Client: A phenylalanine sits on a helix of Flowering-promoting factor 1, a land plant protein, in the patch my nanobody is modelled against.

The target sequence is: MAGVWVFKNGVYRLVENPQADAQARKVLVHLPSGEVISSYSSLEQILRGLGWERYHGGGDAGLIRFHKHNSNDLICIPRDFSKFNSVHMFDIVVKNPNIFHVRDRS

The starting nanobody is: QVQLVESGGGLVQPGGSLRLSCAASGFTFSEANLIWVRQAPGKGPEWIAYINERSRTLRDDSTKGRFTISRDNAKNTLYLQMTSLKPEDTALYYCARYDPRRSRVDYRGPGTQVTVSS

Computed backbone of the complex, before any changes:
């Protein structure tokens, strides 16, 4: 069994099975440099160069939030990088056109 | 009362097309971010398409541009247009609502089966 949806604390959460095929995992790629994002320190550096800044509102200590001055958009990602998954990556791509790409891990 | 109900699945020949629908109720559809996910037997869930509240879309490269996500806010309906279907597209397809401010999926539908016979 590769993974399951679990209803917990009022939300559906995708729980990754340790025996899941690694091919199903996604990576976020920064197109200008070709870098596969492997840490939040790399991601934050790139986002800051694009005009994103840490936003300390919202109050949820489990999240890292970024705000861009000329936009009402927020990027909200789990503080624990191990919980950073494809839906967070998709949201980053749509908010930064032509900068990022999501692909399968080889 | 949040409900997501998929339809449009079925048996289709390789090379065929299907349009999946996800009827939504119990929330303000036009403000929601939505995803299509599929799960084939023996495999993990695969996130295949994303559309945000501003109708900006992203498709997963694994579908090679054959699948297109769209939404009709007047009908509270999310769509997945599938073309050039292959046997490896056989899976349970379901839609889900993503909350970007909490970084979570909070609701999903029961899914609709797509079977592509070779």
């Amino acid at each position: 069994m590769a993974g399951v949806w679990v209803f917990k604390n009022g939300v559906y959460r995708l729980v990754e099975n340790p025996q899941a095929d690694a091919q199903a995992r996604k990576v976020l790629v920064h197109l200008p440099s070709g870098e596969v994002i492997s840490s939040y320190s790399s991601l934050e550096q790139i986002l800051r160069g694009l005009g994103w800044e840490r936003y300390h509102g919202g109050g949820d200590a489990g999240l890292i939030r970024f705000h861009k001055h000329n936009s009402n958009d927020l990027i909200c990602i789990p503080r624990d990088f191990s919980k950073f998954n494809s839906v967070h990556m998709f949201d980053i791509v749509v908010k930064n056109p032509n900068i990022f790409h999501v692909r399968d891990r080889s | 009362q949040v409900q997501l109900v998929e339809s449009g699945g079925g048996l289709v020949q390789p090379g065929g097309s299907l349009r999946l629908s996800c009827a939504a109720s119990g929330f303000t559809f036009s403000e929601a971010n939505l995803i299509w996910v599929r799960q084939a037997p023996g495999k993990g869930p695969e996130w295949i398409a994303y559309i945000n509240e501003r109708s900006r879309t992203l498709r997963d490269d694994s579908t090679k541009g054959r699948f297109t996500i769209s939404r009709d806010n007047a009908k509270n309906t999310l769509y997945l247009q599938m073309t050039s279907l292959k046997p490896e597209d056989t899976a349970l397809y379901y839609c889900a609502r993503y909350d970007p401010r909490r970084s979570r999926v909070d609701y999903r539908g029961p899914g609709t089966q797509v079977t592509v016979s070779s």

How do they meet?

Consultant: That is target F90, counting sequentially along each chain rather than by antibody convention. Binder W47, Y50 and L58 gather around it, CDR3 reaches target C76, V87 and H88, and framework residues cover target W5 and Y12. Every structure and outcome here is a computed prediction about the interface, not a measurement.

Client: With the starting nanobody as the baseline, what does R56→S do?

Consultant: Binder R56, in CDR2, hydrogen bonds to the backbone of target V94. Computed binding goes down with serine, and no reliable complex emerges. Serine is probably too short to reach that backbone.

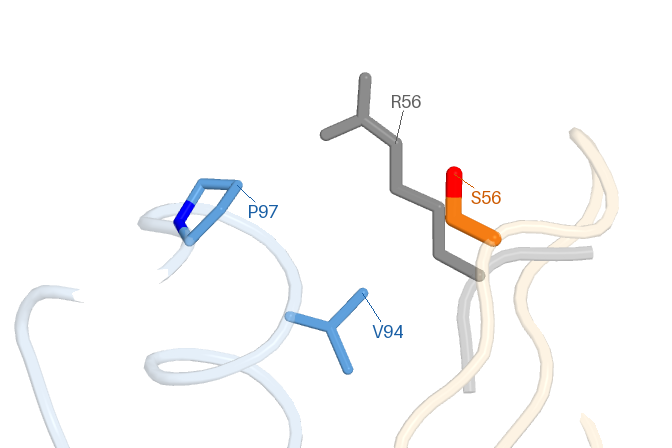
R56→S beside target V94 and P97, with the old side chain gray, the new one orange and target residues blue. The close-ups each come from a single predicted structure, whose polar contacts are dashed; a bond that most other predictions lack is treated as absent in the text.

Client: What about R56→F with Y98→I and D106→I?

Consultant: Besides position 56, this alters CDR3, where Y98 rests against target V87 and D106 grazes target V11 and Y12. The design underperforms in silico, and its placement is uncertain. Phenylalanine cannot make arginine's hydrogen bond, but any of the swaps could be responsible.

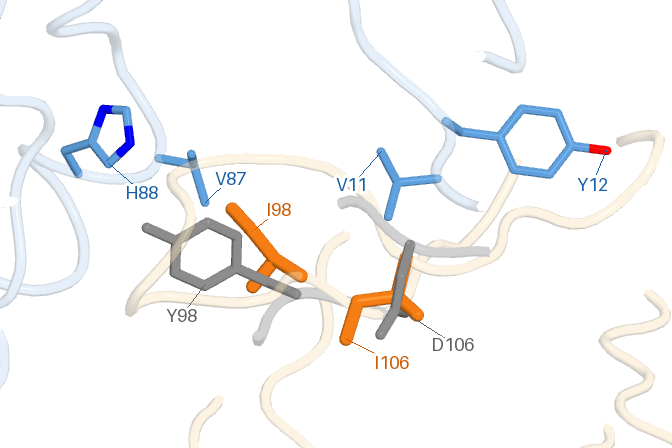
Y98→I and D106→I laid onto the baseline's pose, with target V11, Y12, V87 and H88.

Client: And R56→Y, R102→L and D106→Q?

Consultant: Binder R56 and D106 change again, along with R102 in CDR3, which only brushes target L63. Predicted affinity is lower. There is no trustworthy geometry to inspect, though losing the arginine at 56 is a plausible contributor.

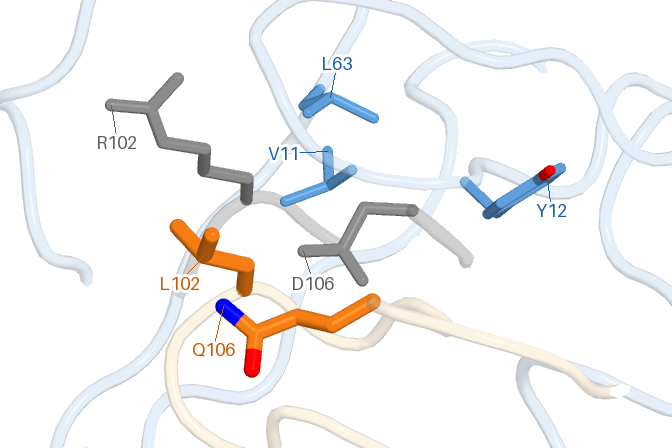
D106→Q and R102→L near target V11, Y12 and L63.

Client: How does N52→I fare with L58→V and R102→M?

Consultant: In CDR2, N52 skims target V94 and L58 lies against target F90 and V93, while R102 has its faint contact with target L63. This design is predicted to bind more weakly and has no settled position. Valine may fall short of the helix, although its effect isn't isolated.

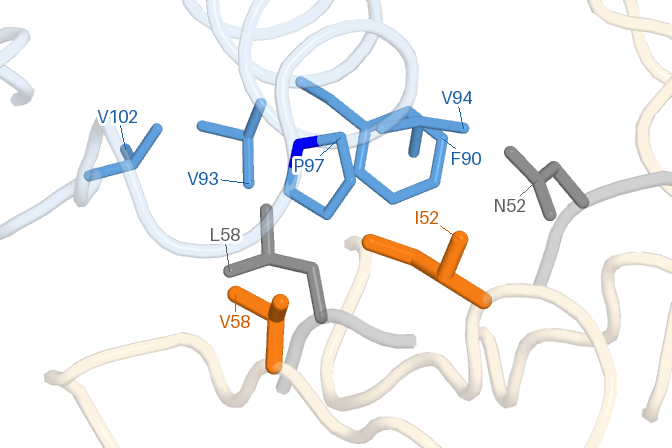
L58→V and N52→I with target F90, V93, V94, P97 and V102.

Client: What happens with R54→Y alone?

Consultant: R54, in CDR2, forms a salt bridge with D73 on a target loop. Computed binding drops, and the model cannot place the nanobody with confidence. Tyrosine gives up the charge pairing, but its bulky ring could equally be the trouble.

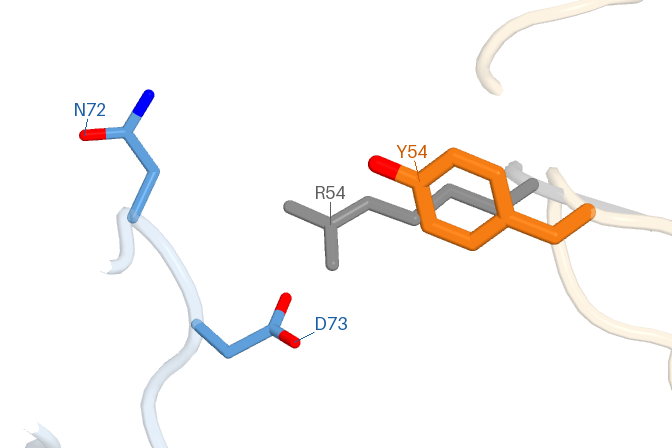
R54→Y next to target N72 and D73.

Client: And Y98→L by itself?

Consultant: That replaces the CDR3 ring lying on target V87. Leucine underperforms in silico, leaving the docking unclear. Being hydrophobic seems insufficient here, so tyrosine's shape or hydroxyl may matter.

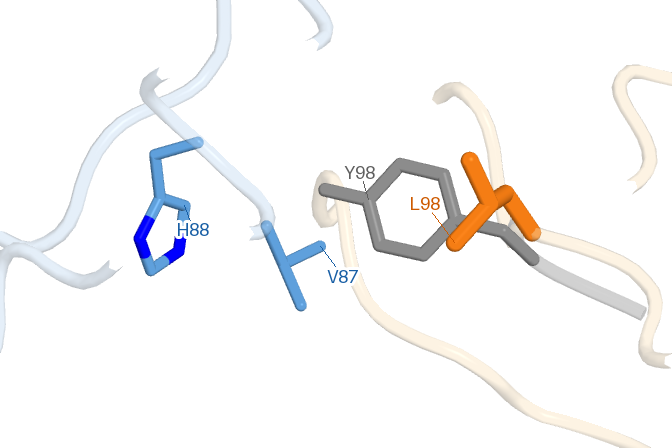
Y98→L beside target V87 and H88.

Client: Suppose the swaps are Y50→F, R102→Y and Y107→F.

Consultant: Y50, in CDR2, spans target F90, D91 and V94 and hydrogen bonds to D91. In CDR3, R102 and Y107 only graze target L63 and Y12, respectively. Predicted affinity is lower, with no dependable structure. Phenylalanine lacks the hydroxyl that target D91 accepts, which makes Y50→F a suspect without clearing the others.

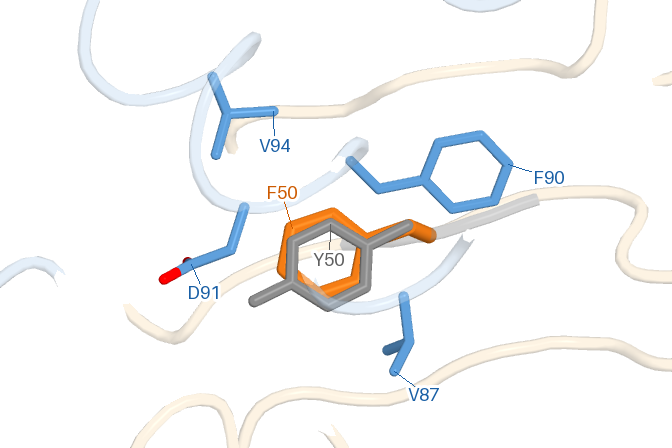
Y50→F laid onto the baseline's pose, with target V87, F90, D91 and V94.

Client: What does R102→I do on its own?

Consultant: The arginine has just that glancing contact with target L63. Computed binding goes down, and the arrangement becomes doubtful. So slight a contact doesn't explain the result.

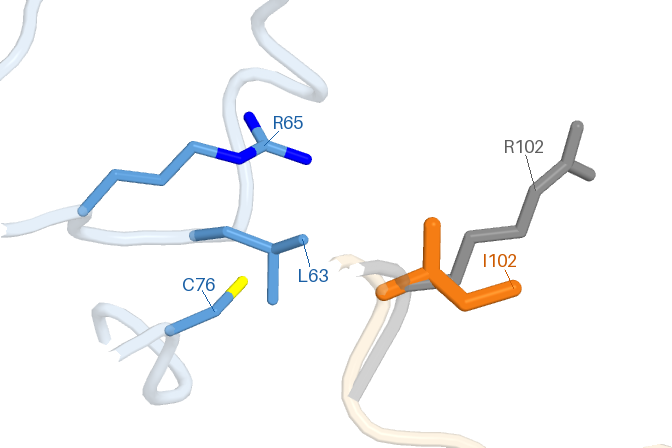
R102→I near target L63, R65 and C76.

Client: How about Y50→V, L58→Y and S103→G?

Consultant: Binder Y50 and L58 both lean on the helix around target F90. S103, in CDR3, touches target C76 and hydrogen bonds to its backbone, while its own backbone bonds to target H88. This design outperforms in silico and becomes the baseline, carrying all three swaps forward.

Binder Y58 keeps target F90 and V93 and extends to H101 and V102, hydrogen bonding to the histidine and to the valine's backbone. V50 retains only target F90, G103 retains the bond to target H88, and binder R56 loses its hydrogen bond. The new tyrosine's reach probably outweighs those losses, though the swaps aren't separated.

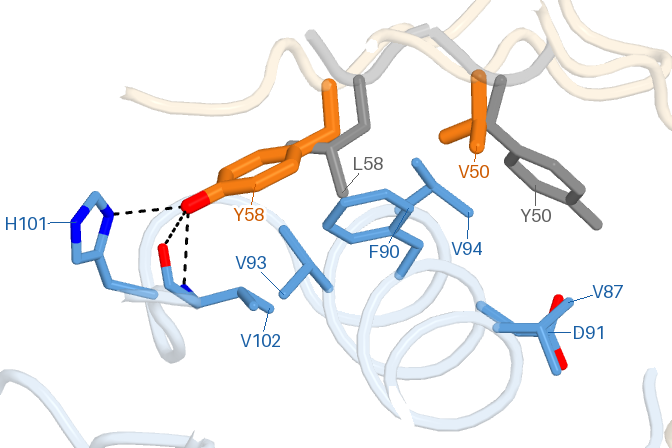
L58→Y and Y50→V with target V87, F90, D91, V93, V94, H101 and V102.

Client: From that baseline, what about V105→D?

Consultant: V105, in CDR3, sits against W5 on a target strand. The design is predicted to bind more weakly, and no convincing complex forms. A charged carboxylate is likely a poor neighbour for that largely nonpolar ring.

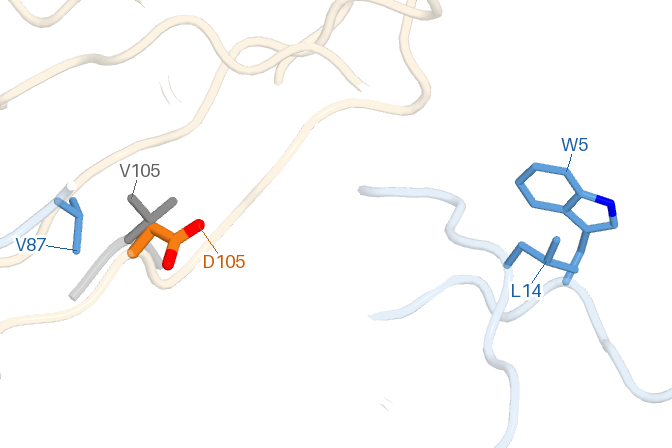
V105→D beside target W5, L14 and V87.

Client: And V50→Y?

Consultant: Binder V50 touches only target F90. With tyrosine back, predicted affinity is far higher, and this is the new baseline. The ring covers target F90, D91 and V94, and its hydroxyl bonds to D91. Elsewhere, binder I35, P45 and R56 settle against target G3 in the case of P45, and V87 and V94 for the other two, while binder W47 and Y58 give up a little contact.

Tyrosine seems suited to a helix face that mixes greasy side chains with an acid. The earlier design probably advanced despite its valine.

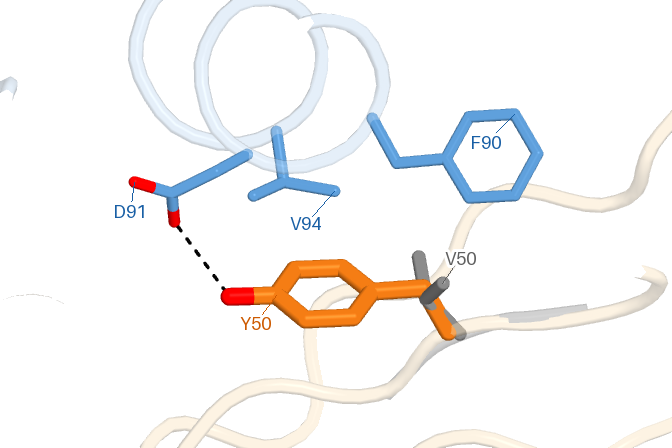
V50→Y against target F90, D91 and V94.

Client: What does G103→A do?

Consultant: Binder G103 offers only its backbone hydrogen bond to target H88. Computed binding goes up, so alanine joins the baseline. The bond stays, and the residue now nestles against target C76 and I77, although binder P45 and W47 lose touch with target G3 and L14. The methyl probably fills a small gap and may also steady the loop.

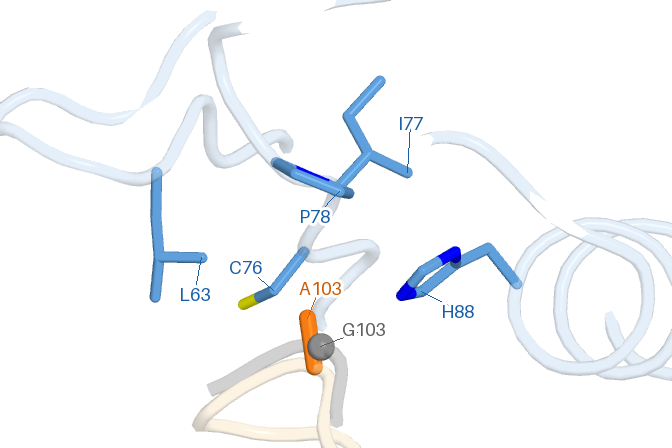
G103→A among target L63, C76, I77, P78 and H88.

Client: How do R56→W, Y98→V and R101→F fare together?

Consultant: Binder R56 now rests on target V94, and Y98 on target V87, H88 and D91. R101, in CDR3, skirts target L63, R65, L74 and C76. Predicted affinity is far lower, with no credible placement. Trading the broad ring at 98 for valine is a likely cost, but the added aromatics may contribute.

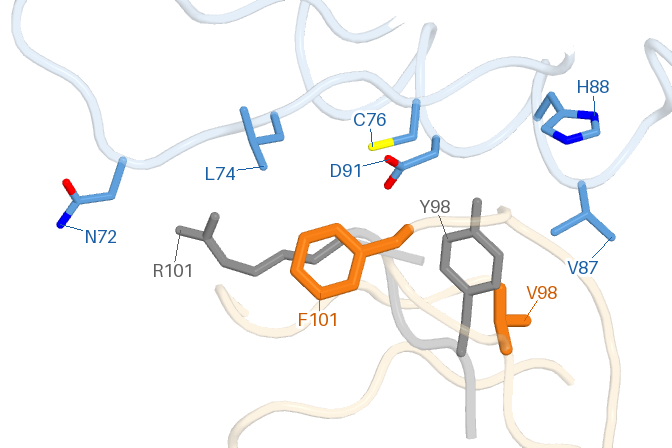
R101→F and Y98→V with target N72, L74, C76, V87, H88 and D91.

Client: And Y98→H alone?

Consultant: This changes the same tyrosine, lying across target V87, H88 and D91. Computed binding falls sharply. Histidine still meets target V87 and D91 but misses H88. Binder V105 picks up target V87, and binder D60 leaves target F90. A smaller, more polar ring probably covers this surface less well. Together with leucine's result, that suggests a need for a large aromatic.

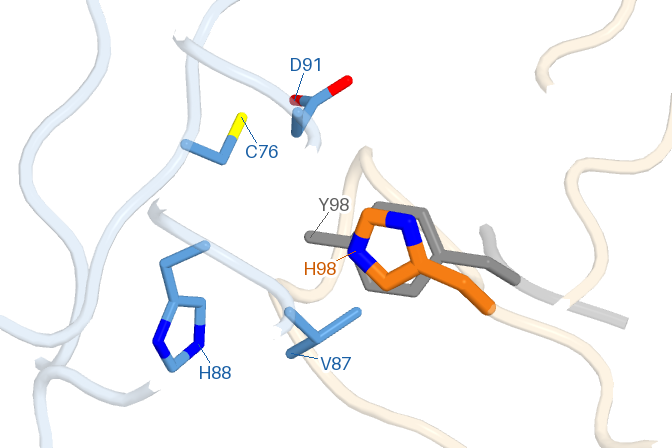
Y98→H beside target C76, V87, H88 and D91.

Client: What about R102→V?

Consultant: Binder R102 still just brushes target L63. Predicted affinity is about the same, so the baseline stays. Valine lightly touches target L63 and C76, as might be expected at the rim. The contacts don't explain why isoleucine fares worse on the starting design.

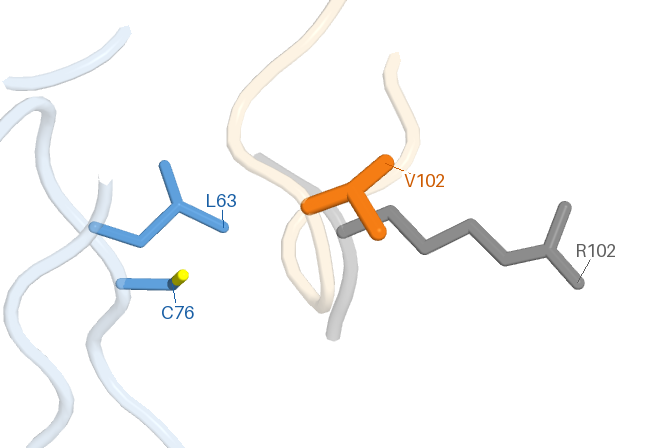
R102→V near target L63 and C76.

Client: And R54→E?

Consultant: That reverses the charge of the residue paired with target D73. Computed binding is essentially unchanged, and the baseline keeps arginine. Glutamate makes no lasting contact with the target. The salt bridge therefore looks dispensable in this baseline, perhaps because water screens it, and lost charge alone is a doubtful explanation for R54→Y.

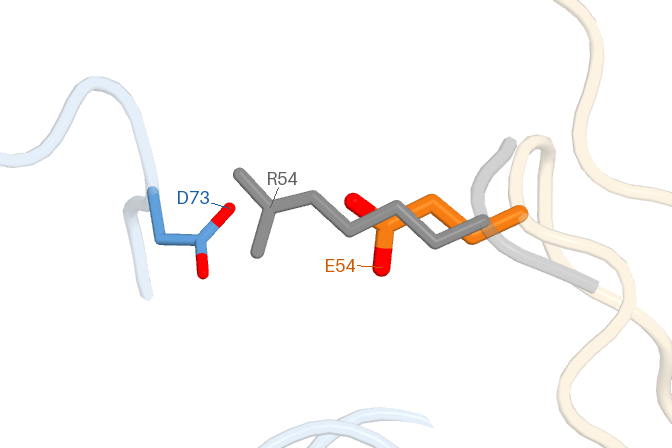
R54→E with target D73.

Client: What happens with Y50→M, T57→Y and R101→V?

Consultant: Binder Y50 covers target F90, D91 and V94 and bonds to the aspartate. T57, in CDR2, grazes target V94, and R101 lies loosely by target L63, R65, L74 and C76. The design is predicted to bind much more weakly, and its orientation is unresolved. Methionine has neither ring nor hydroxyl, a plausible cause given the other results at 50, though the accompanying swaps could matter.

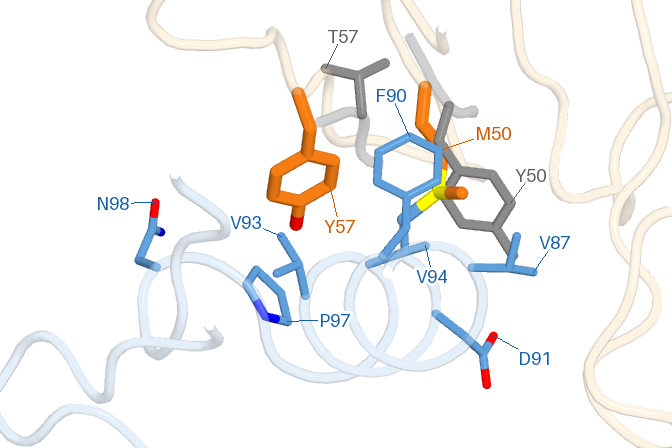
Y50→M and T57→Y with target V87, F90, D91, V93, V94, P97 and N98.

Client: How about T57→F, R101→W and R102→L?

Consultant: All three old residues touch lightly: T57 at target V94, R101 around target R65 and L74, and R102 at target L63. The design performs about level with the baseline in silico and isn't carried forward.

W101 presses against target Y55, G58, R65 and L74, and its backbone bonds to R65. Binder F57 and L102 remain peripheral, binder P45 and W47 gain contacts, and R56 leaves target V94. The gains may be offset by losses, so a wider footprint need not raise predicted affinity.

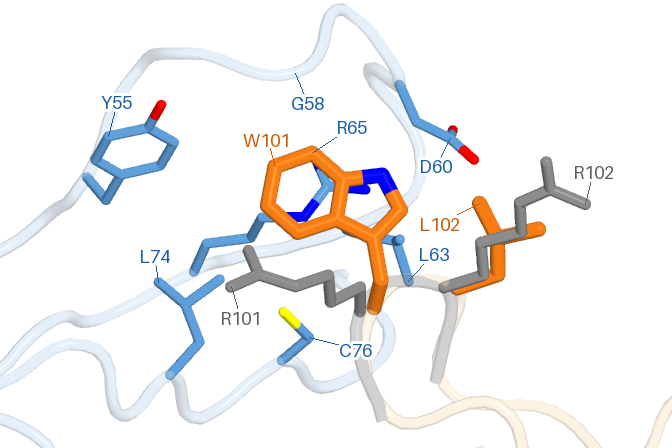
R101→W and R102→L with target Y55, G58, D60, L63, R65, L74 and C76.

Client: And I35→V, A103→L and D106→L?

Consultant: I35, in CDR1, touches target V87. A103 fits against target C76 and I77 and bonds to target H88, while binder D106 has no consistent partner. Computed binding holds steady, and the baseline stands.

L103 spreads over target L63, C76, I77, P78 and H88 but loses the backbone hydrogen bond. V35 draws back from target V87, L106 skims target Y12, and binder W47 and Y98 lose target S86 and D91. Extra packing may be balancing those losses.

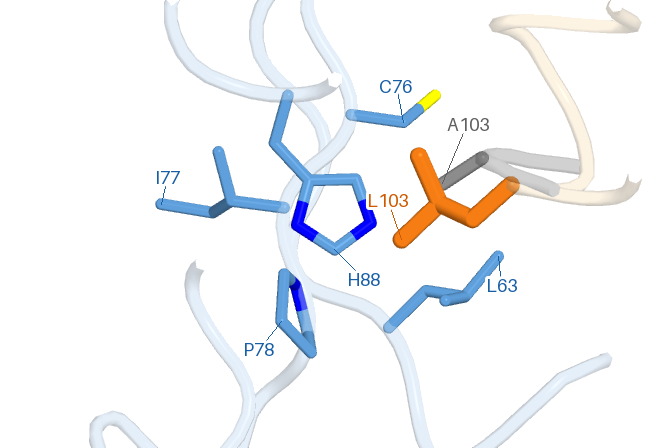
A103→L among target L63, C76, I77, P78 and H88.

Client: Which design comes out best overall?

Consultant: The baseline reached with G103→A. It differs from the start by L58→Y and S103→A, has a confidently modelled interface, and is predicted to bind far more tightly than the starting nanobody.

Its sequence is: QVQLVESGGGLVQPGGSLRLSCAASGFTFSEANLIWVRQAPGKGPEWIAYINERSRTYRDDSTKGRFTISRDNAKNTLYLQMTSLKPEDTALYYCARYDPRRARVDYRGPGTQVTVSS

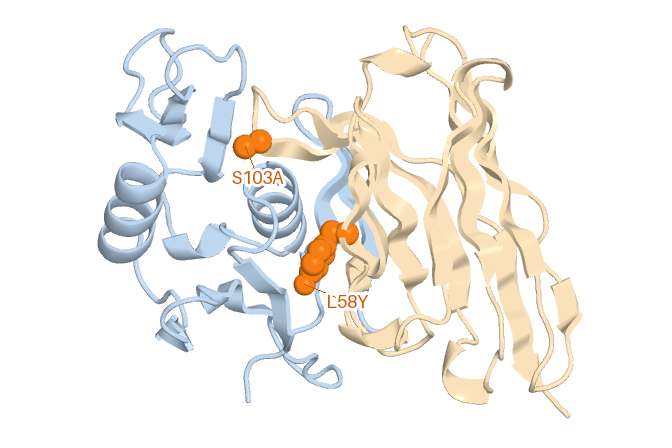
The whole final complex, with the target pale blue, the binder pale orange, and the side chains from L58→Y and S103→A as orange spheres.

Client: So what does this target want from a binder?

Consultant: The predictions favor aromatic cover along the target helix from V87 to V94. Binder Y50 pairs a ring on target F90 and V94 with a hydroxyl for target D91, and binder Y98 covers target V87, H88 and D91. Single swaps support both. Binder Y58 extends the patch to target H101 and V102, though its benefit is inferred from a combined design. At binder 103, alanine is favored over glycine, reaching target C76 and I77 while keeping the backbone bond to target H88.

The framework supplies W47 on the helix and Y94 and R108 on target W5, none of them varied. The predictions disfavor smaller side chains at binder 50 or 98 and an acid at 105. They also argue for keeping R56, since every design replacing it underperforms in silico. Changes at binder 54, 57, 101, 102 and 106 bring no predicted gain, even where they add contact.